Researcher: The target is 4957_t:CDS:1, a protein from Glomeromycetes, or possibly one domain of it. Its sequence is MNPSTTLEFMKSCAESSAACINCAQNMRDEGCAQQCRTNAALADCAEKLIALNAPQAINVAQLTIESAKHCNEICCQHQNEHCQACSQAAKNLAESLTHYQTLIKGTH

The starting binder is a nanobody of 122 residues, with the sequence QVQLVESGGGLVQAGGSLRLSCAASGRTFRILFMGWFRQAPGKERDIVAAIFPSINKTYYADSVKGRFTISRDNAKNTVYLQMNSLKPEDTAVYYCNADAFGLGSNPFDDSWGQGTQVTVSS

Folding the sequences together gives this model.
């Protein structure tokens, strides 16, 4: 896999994690806040495993895709800036990690 | 918008050393990524080295491992690339790239410097 492509997957993880942490800190809906914290934790884990080229990265990426899709669905229902940013970053992360899995599976 | 200014490029003989600097300035932000890319004539822009501060990880392209070191000065929002044992193949324009998170409706800022030329003669 192209090293620059690997870094783009990691950037998507870092962006979603940062946006979700900010969103969780600024929202009153505890269900949404907990999902944001969960997504941030999975995104951080995925970022680390992708950086290590760990075989477990593909499985953590799948969990993170599912979490990010749920985070996007929940956060897009809130009109404030931090929730919209979190929703968009989560959508981008799900798309990015789906591409990551396709590339990893295609090279093995 | 985060603004990036590279410095430290120049002409050096093979085996020599250079230190590149990239200073980030502008609005209040948190750095998610900073890295150095290079582009030789007729080639694609390739990653050289990067830092992901949130996970405390550095990345090096295989062609520069053991020769180049990336480091960060948090107090100055500056990233350095120490380039040792330079080879003619390292000749390229070196670009700094940063991805930053700030406040507001569009909180992400992916910025590039204008580039600094590094030329390594035989």
């Amino acid at each position: 896999m192209n090293p620059s492509t690997t870094l783009e997957f990691m950037k998507s993880c870092a962006e979603s994690s940062a946006a979700c942490i900010n969103c969780a800190q600024n929202m009153r809906d505890e269900g949404c806040a907990q999902q944001c914290r969960t997504n941030a934790a999975l995104a951080d884990c995925a970022e680390k495993l992708i950086a290590l080229n760990a075989p477990q990265a593909i499985n953590v990426a799948q969990l993170t895709i599912e979490s990010a899709k749920h985070c996007n669905e929940i956060c897009c229902q809130h009109q404030n800036e931090h929730c919209q940013a979190c929703s968009q970053a989560a959508k981008n992360l799900a798309e990015s990690l789906t591409h990551y899995q396709t590339l990893i599976k295609g090279t093995h | 918008q985060v603004q990036l200014v590279e410095s430290g490029g120049g002409l050096v003989q093979a085996g020599g050393s250079l230190r590149l600097s990239c200073a980030a300035s502008g609005r209040t932000f948190r750095i998610l990524f900073m890295g150095w890319f290079r582009q030789a004539p007729g080639k694609e822009r390739d990653i050289v080295a990067a830092i992901f501060p949130s996970i405390n990880k550095t990345y090096y392209a295989d062609s520069v491992k053991g020769r180049f070191t990336i480091s960060r000065d948090n107090a100055k929002n500056t990233v350095y690339l120490q380039m040792n044992s330079l080879k003619p193949e390292d000749t390229a324009v070196y670009y700094c790239n940063a991805d930053a998170f700030g406040l507001g409706s569009n909180p992400f800022d992916d910025s590039w410097g204008q580039g600094t030329q590094v030329t390594v003669s035989s």

How does it sit on the target?

Modeller: It lies across a helical surface. I number residues sequentially along each chain, without an antibody scheme. In the binder's CDR1, L32 rests against target A14, E15 and A18, and F33 against K11. In CDR2, F52 covers target L7, M10 and K11, while I55 meets E47 and K48. Y59 and the framework residue I47 both lie against target P3 and L7.

In CDR3, N97 hydrogen-bonds to target K11, D99 sits close to the like-charged E15, and F101 covers A18, A19 and N22. The backbone of binder S105 hydrogen-bonds to target E81, P107 meets A85, and F108 lies against E15 and A89. All structures and effects here are computed, with each effect drawn from a comparison of predicted interfaces, so nothing is measured.

Researcher: What does K57Y do? The binder's K57, in CDR2, only grazes target L52.

Modeller: That design ranks far better than the start and becomes the best design so far. Y57 lies against target M10 and A51. A broad ring probably covers this nonpolar patch better than a flexible lysine with a charged tip. The mutation is carried forward, and each design is built on and compared with the best design so far.

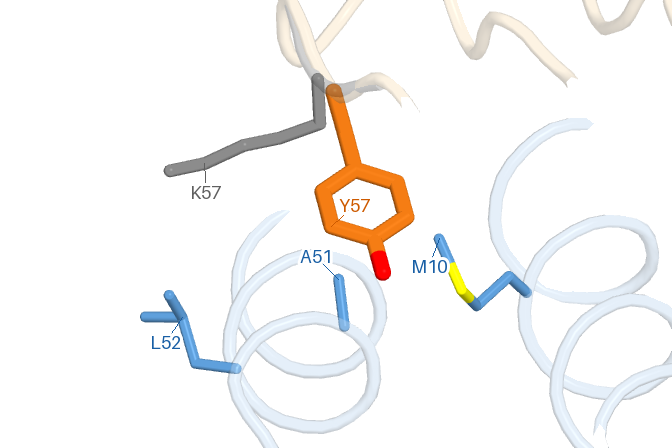
K57Y beside target M10, A51 and L52, with the old side chain gray, the new one orange and target residues blue. Only one of the repeated predictions is pictured each time, with dashes for its possible hydrogen bonds; the description keeps to bonds found in a majority of the models.

Researcher: With Y57 in place, S105 in CDR3 makes only slight contact with target E81. What about S105N?

Modeller: The predicted effect is about neutral, so serine stays. Asparagine also just brushes E81. Exchanging one small polar side chain for another seems to matter little where neither engages the target much.

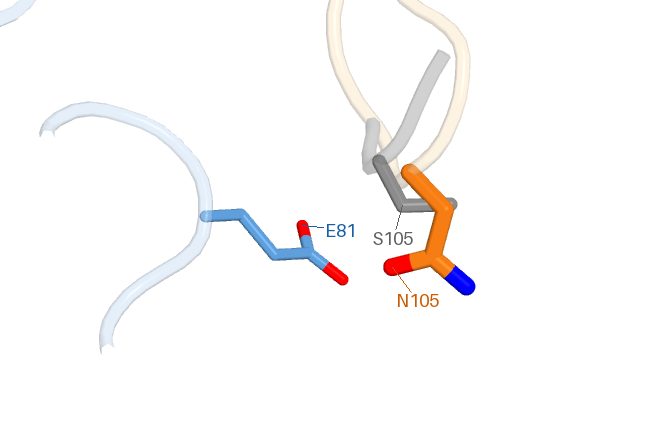
S105N next to target E81.

Researcher: F52 sits against target L7, M10 and K11. How does F52Y fare?

Modeller: It ranks far worse, and the prediction no longer places the binder with confidence. Tyrosine adds only a hydroxyl, but that group needs space and a hydrogen-bond partner. A snug, largely nonpolar site may offer neither, though without a reliable pose this remains an inference.

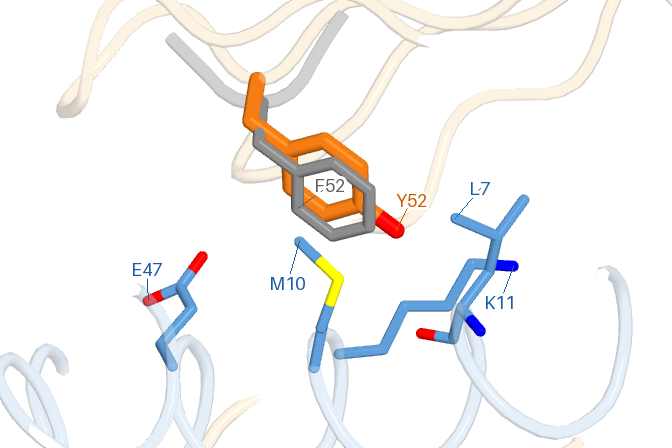
F52Y overlaid on the earlier pose, with target L7, M10, K11 and E47.

Researcher: And the same exchange in CDR3, F108Y? That ring lies against target E15 and A89.

Modeller: The predicted effect is negative. Y108 keeps both contacts and adds a hydrogen bond to the backbone of E15. Possibly that bond does not repay the cost of taking the hydroxyl out of water. An extra hydrogen bond is no guarantee of a better design.

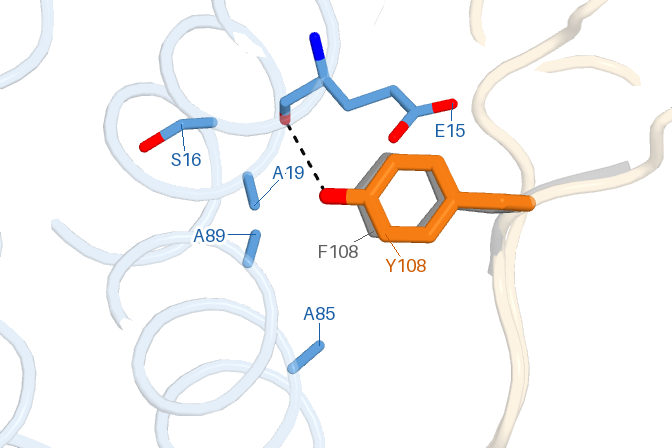
F108Y among target E15, S16, A19, A85 and A89.

Researcher: R30 in CDR1 lightly touches target A18 and I21. What happens with R30Y?

Modeller: This design ranks worse. The tyrosine only skims A18, while elsewhere binder L103 comes to rest against target H82. The ring finds no real surface to cover, but these small changes do not clearly explain the decline.

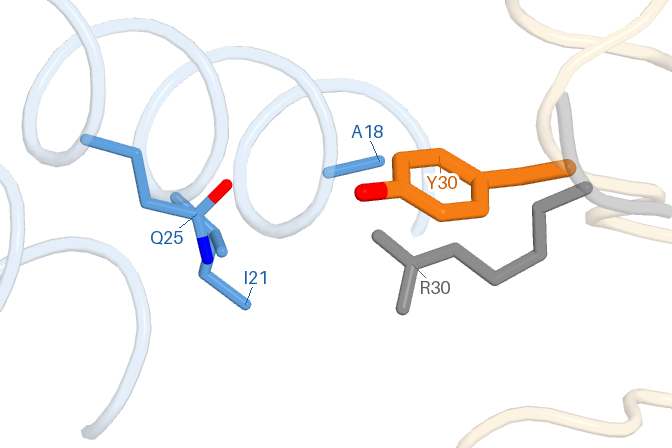
R30Y near target A18, I21 and Q25.

Researcher: What about I55L, where the isoleucine leans on target E47 and K48?

Modeller: It ranks worse, although leucine meets the same residues. The contacts therefore give no explanation. Isoleucine branches closer to the backbone, and that shape may fit better against the carbon stretches of these charged side chains.

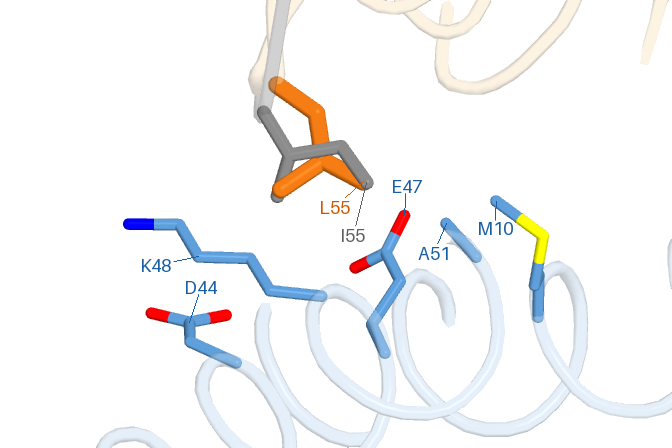
I55L with target M10, D44, E47, K48 and A51.

Researcher: G104 in CDR3 is just within reach of target E81. What does G104L give?

Modeller: A strongly negative predicted effect. Leucine still makes only marginal contact with E81, the pose shifts, and binder F101 loses its contact with target A19. Glycine allows backbone angles that other residues resist, so replacing it may disturb the loop that positions F101.

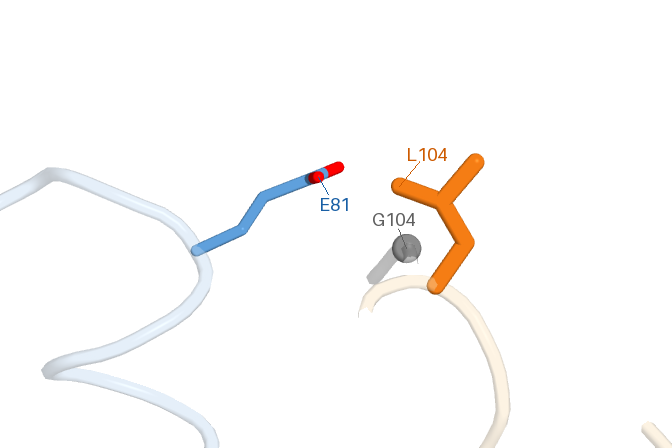
G104L beside target E81.

Researcher: In CDR1, F33 lies against target K11. How does F33I compare?

Modeller: It ranks far worse, with no dependable placement of the binder. Isoleucine is still hydrophobic, so that property alone seems insufficient. A flat aromatic face can lie along a lysine's carbon chain and interact with its charge, which a shorter, branched side chain cannot reproduce.

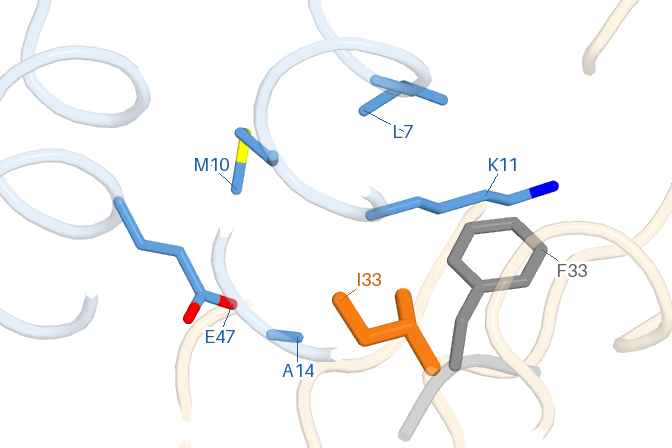
F33I superimposed on the earlier pose, with target L7, M10, K11, A14 and E47.

Researcher: What of G104F, at the glycine that skims target E81?

Modeller: The predicted effect is strongly negative, and the binder's position becomes uncertain. Both an aliphatic and an aromatic replacement do badly here, which suggests that the loop needs glycine's flexibility or has no room for bulk.

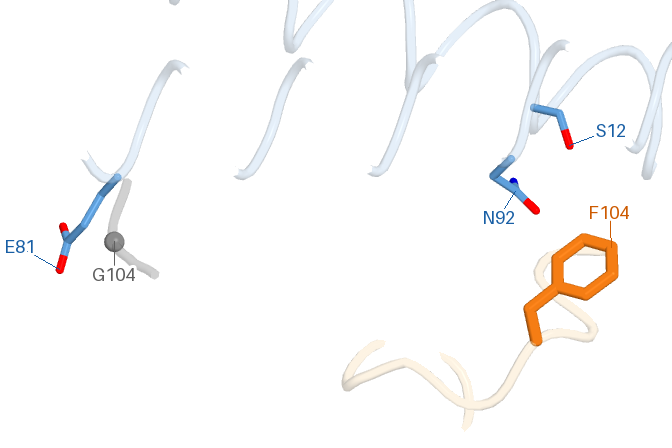
G104F overlaid on the earlier pose, with target S12, E81 and N92.

Researcher: And I55Y, replacing the isoleucine against target E47 and K48?

Modeller: That ranks far worse and yields no trustworthy pose. The ring may be too large for the space. Taken with the leucine result, this points to a site that is sensitive to shape as well as size.

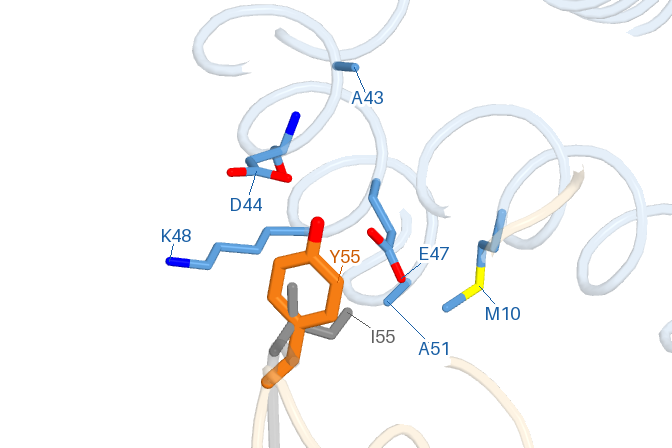
I55Y laid over the earlier pose, with target M10, A43, D44, E47, K48 and A51.

Researcher: F33E puts an acid where the ring meets target K11. What is the effect?

Modeller: Strongly negative, and the prediction cannot settle on how the binder docks. Glutamate could in principle pair with lysine, but it gives up the ring and brings a charge that is costly to bury. As with isoleucine, the likely problem is the missing aromatic surface.

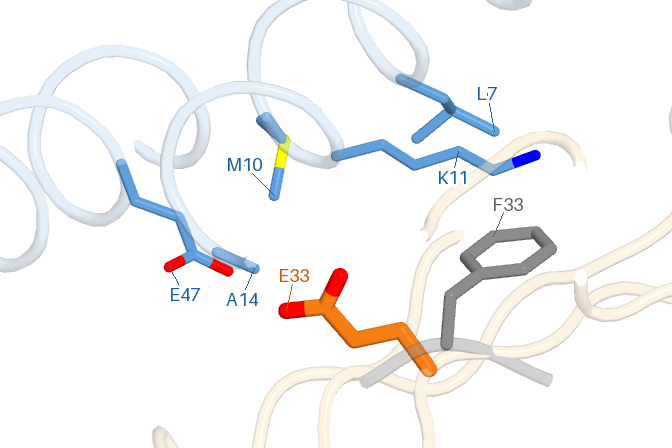
F33E superimposed on the earlier pose, with target L7, M10, K11, A14 and E47.

Researcher: Its neighbour L32 rests on target A14, E15 and A18. How does L32Y do?

Modeller: The design ranks far worse, and its placement is unreliable. Alanines let a partner come very close to the helix. Leucine probably fills that gap already, so a longer, rigid tyrosine could push the surfaces apart.

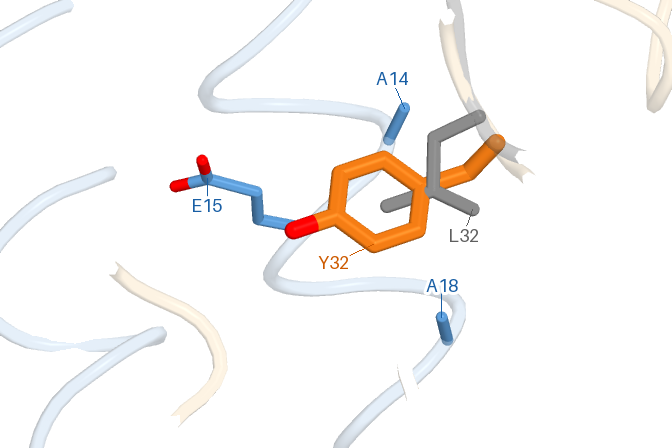
L32Y with target A14, E15 and A18.

Researcher: In the best design so far, Y59 in CDR2 lies against target P3. What about Y59E?

Modeller: It ranks far worse. The glutamate keeps no consistent contact with the target, and a new contact between binder F33 and target L7 does not make up the loss. Aromatic rings stack well against proline, whereas a carboxylate presumably prefers to face water.

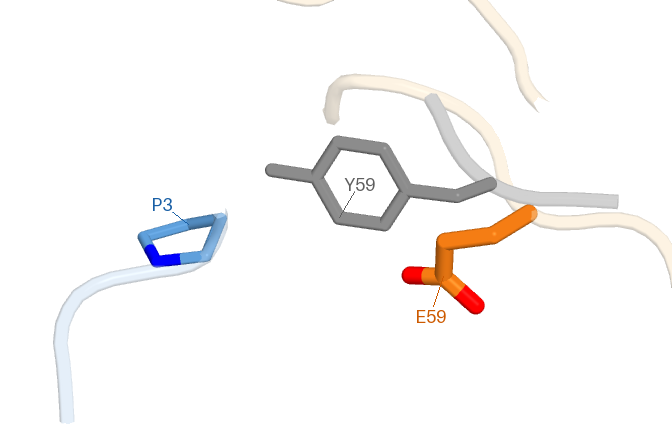
Y59E near target P3.

Researcher: What does F108Q do to the ring's position against target E15 and A89?

Modeller: The predicted effect is strongly negative. Glutamine forms no lasting contact with the target. It is flexible and polar, and probably cannot replace the nonpolar surface that phenylalanine lays across these residues.

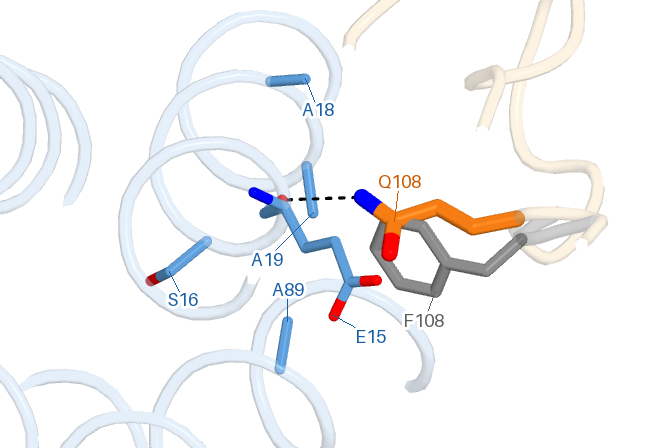
F108Q with target E15, S16, A18, A19 and A89.

Researcher: And F108T, in that same place between target E15 and A89?

Modeller: This ranks far worse too. Threonine only grazes E15 and appears too short to reach A89. Across the replacements at this position, keeping a ring costs less than losing it, and the plain phenyl ring does best.

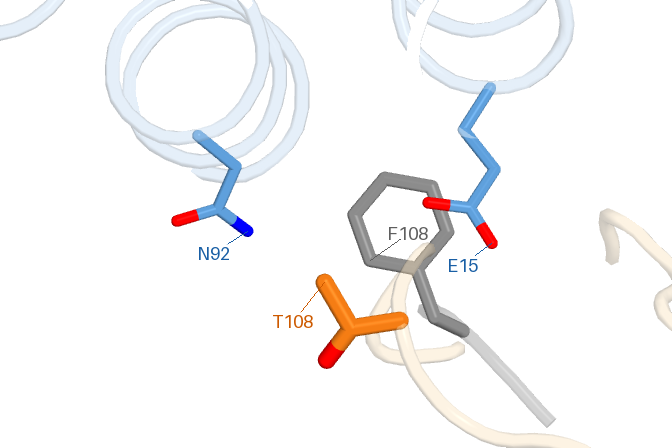
F108T with target E15 and N92, the old binder overlaid on the new pose.

Researcher: S54 in CDR2 has only a glancing contact with target E47. How does S54K fare?

Modeller: It ranks better and is carried forward with K57Y as the best design so far. K54 lies against target D44, forms a salt bridge with it and hydrogen-bonds to target S17. Elsewhere, the backbone of binder S105 regains its hydrogen bond to target E81. The likely advantage is that lysine has both the length and the positive charge to engage partners that serine cannot reach.

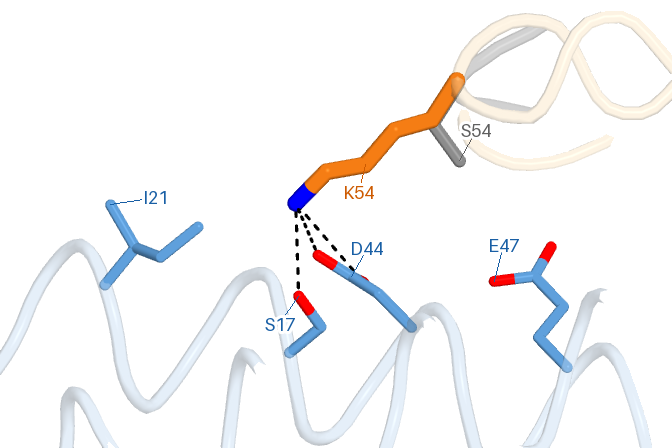
S54K among target S17, I21, D44 and E47.

Researcher: P107 in CDR3 sits against target A85. What happens with P107R?

Modeller: The predicted effect is positive, so this mutation is kept too. The arginine itself has no persistent contact with the target, but the loop around it changes partners. The backbone of binder L103 now hydrogen-bonds to target N22. Binder N106 also hydrogen-bonds to N22 and rests against target E81, while S105 loses its backbone bond to E81. Removing proline's constraint may let CDR3 settle more favorably. With only one replacement tried, I cannot say whether arginine in particular matters.

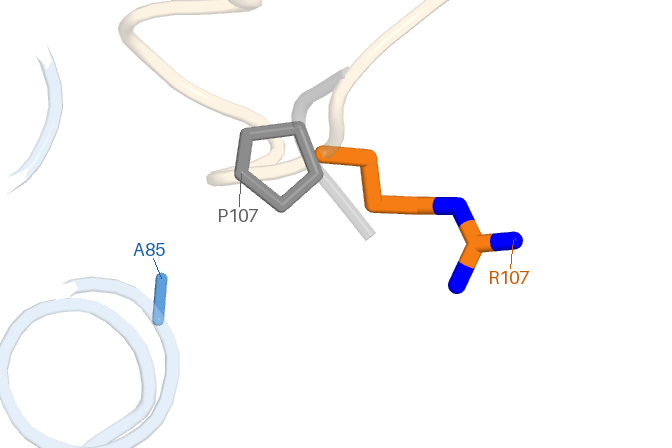
P107R beside target A85.

Researcher: Which design is best overall?

Modeller: S54K/K57Y/P107R, which ranks far better than the start and has a confidently predicted interface. Its sequence is QVQLVESGGGLVQAGGSLRLSCAASGRTFRILFMGWFRQAPGKERDIVAAIFPKINYTYYADSVKGRFTISRDNAKNTVYLQMNSLKPEDTAVYYCNADAFGLGSNRFDDSWGQGTQVTVSS

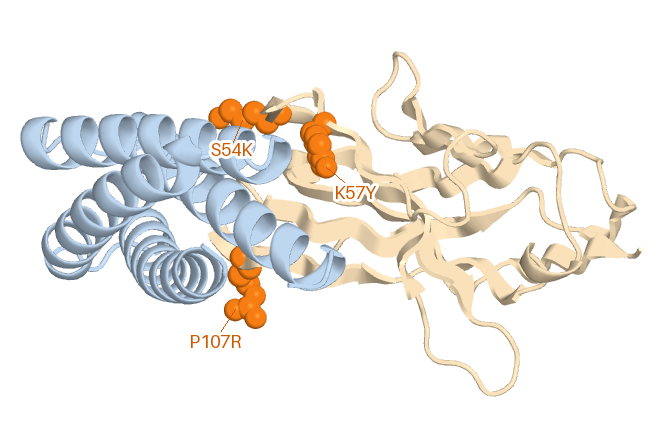
The whole final complex, with the target pale blue, the binder pale orange and the mutated side chains as orange spheres.

Researcher: So what does this target want from a binder?

Modeller: The predictions favor closely fitted, mostly nonpolar side chains across its helices. That means phenylalanine at binder 33 against target K11, at 52 against L7, M10 and K11, and at 108 against E15 and A89. They favor tyrosine at 57 over target M10 and A51, and at 59 over P3 and L7. Leucine suits position 32, by target A14 and A18, and isoleucine suits 55, by E47 and K48.

Polar contacts complete the predicted interface. Lysine at binder 54 reaches target D44 and S17. In CDR3, glycine at 104 and arginine in place of proline at 107 are favored, with binder L103 and N106 hydrogen-bonding to target N22. Binder F101 and D99 also touch the target, but neither is varied, so their contributions remain open.

The predictions argue against bulk at binder 32, 55 and 104, against added hydroxyls at 52 and 108, and against replacing the rings at 33, 59 and 108 with smaller or polar side chains. The favored changes lie at weakly engaged CDR2 positions and in the CDR3 loop, and they leave the existing aromatic side chains in place.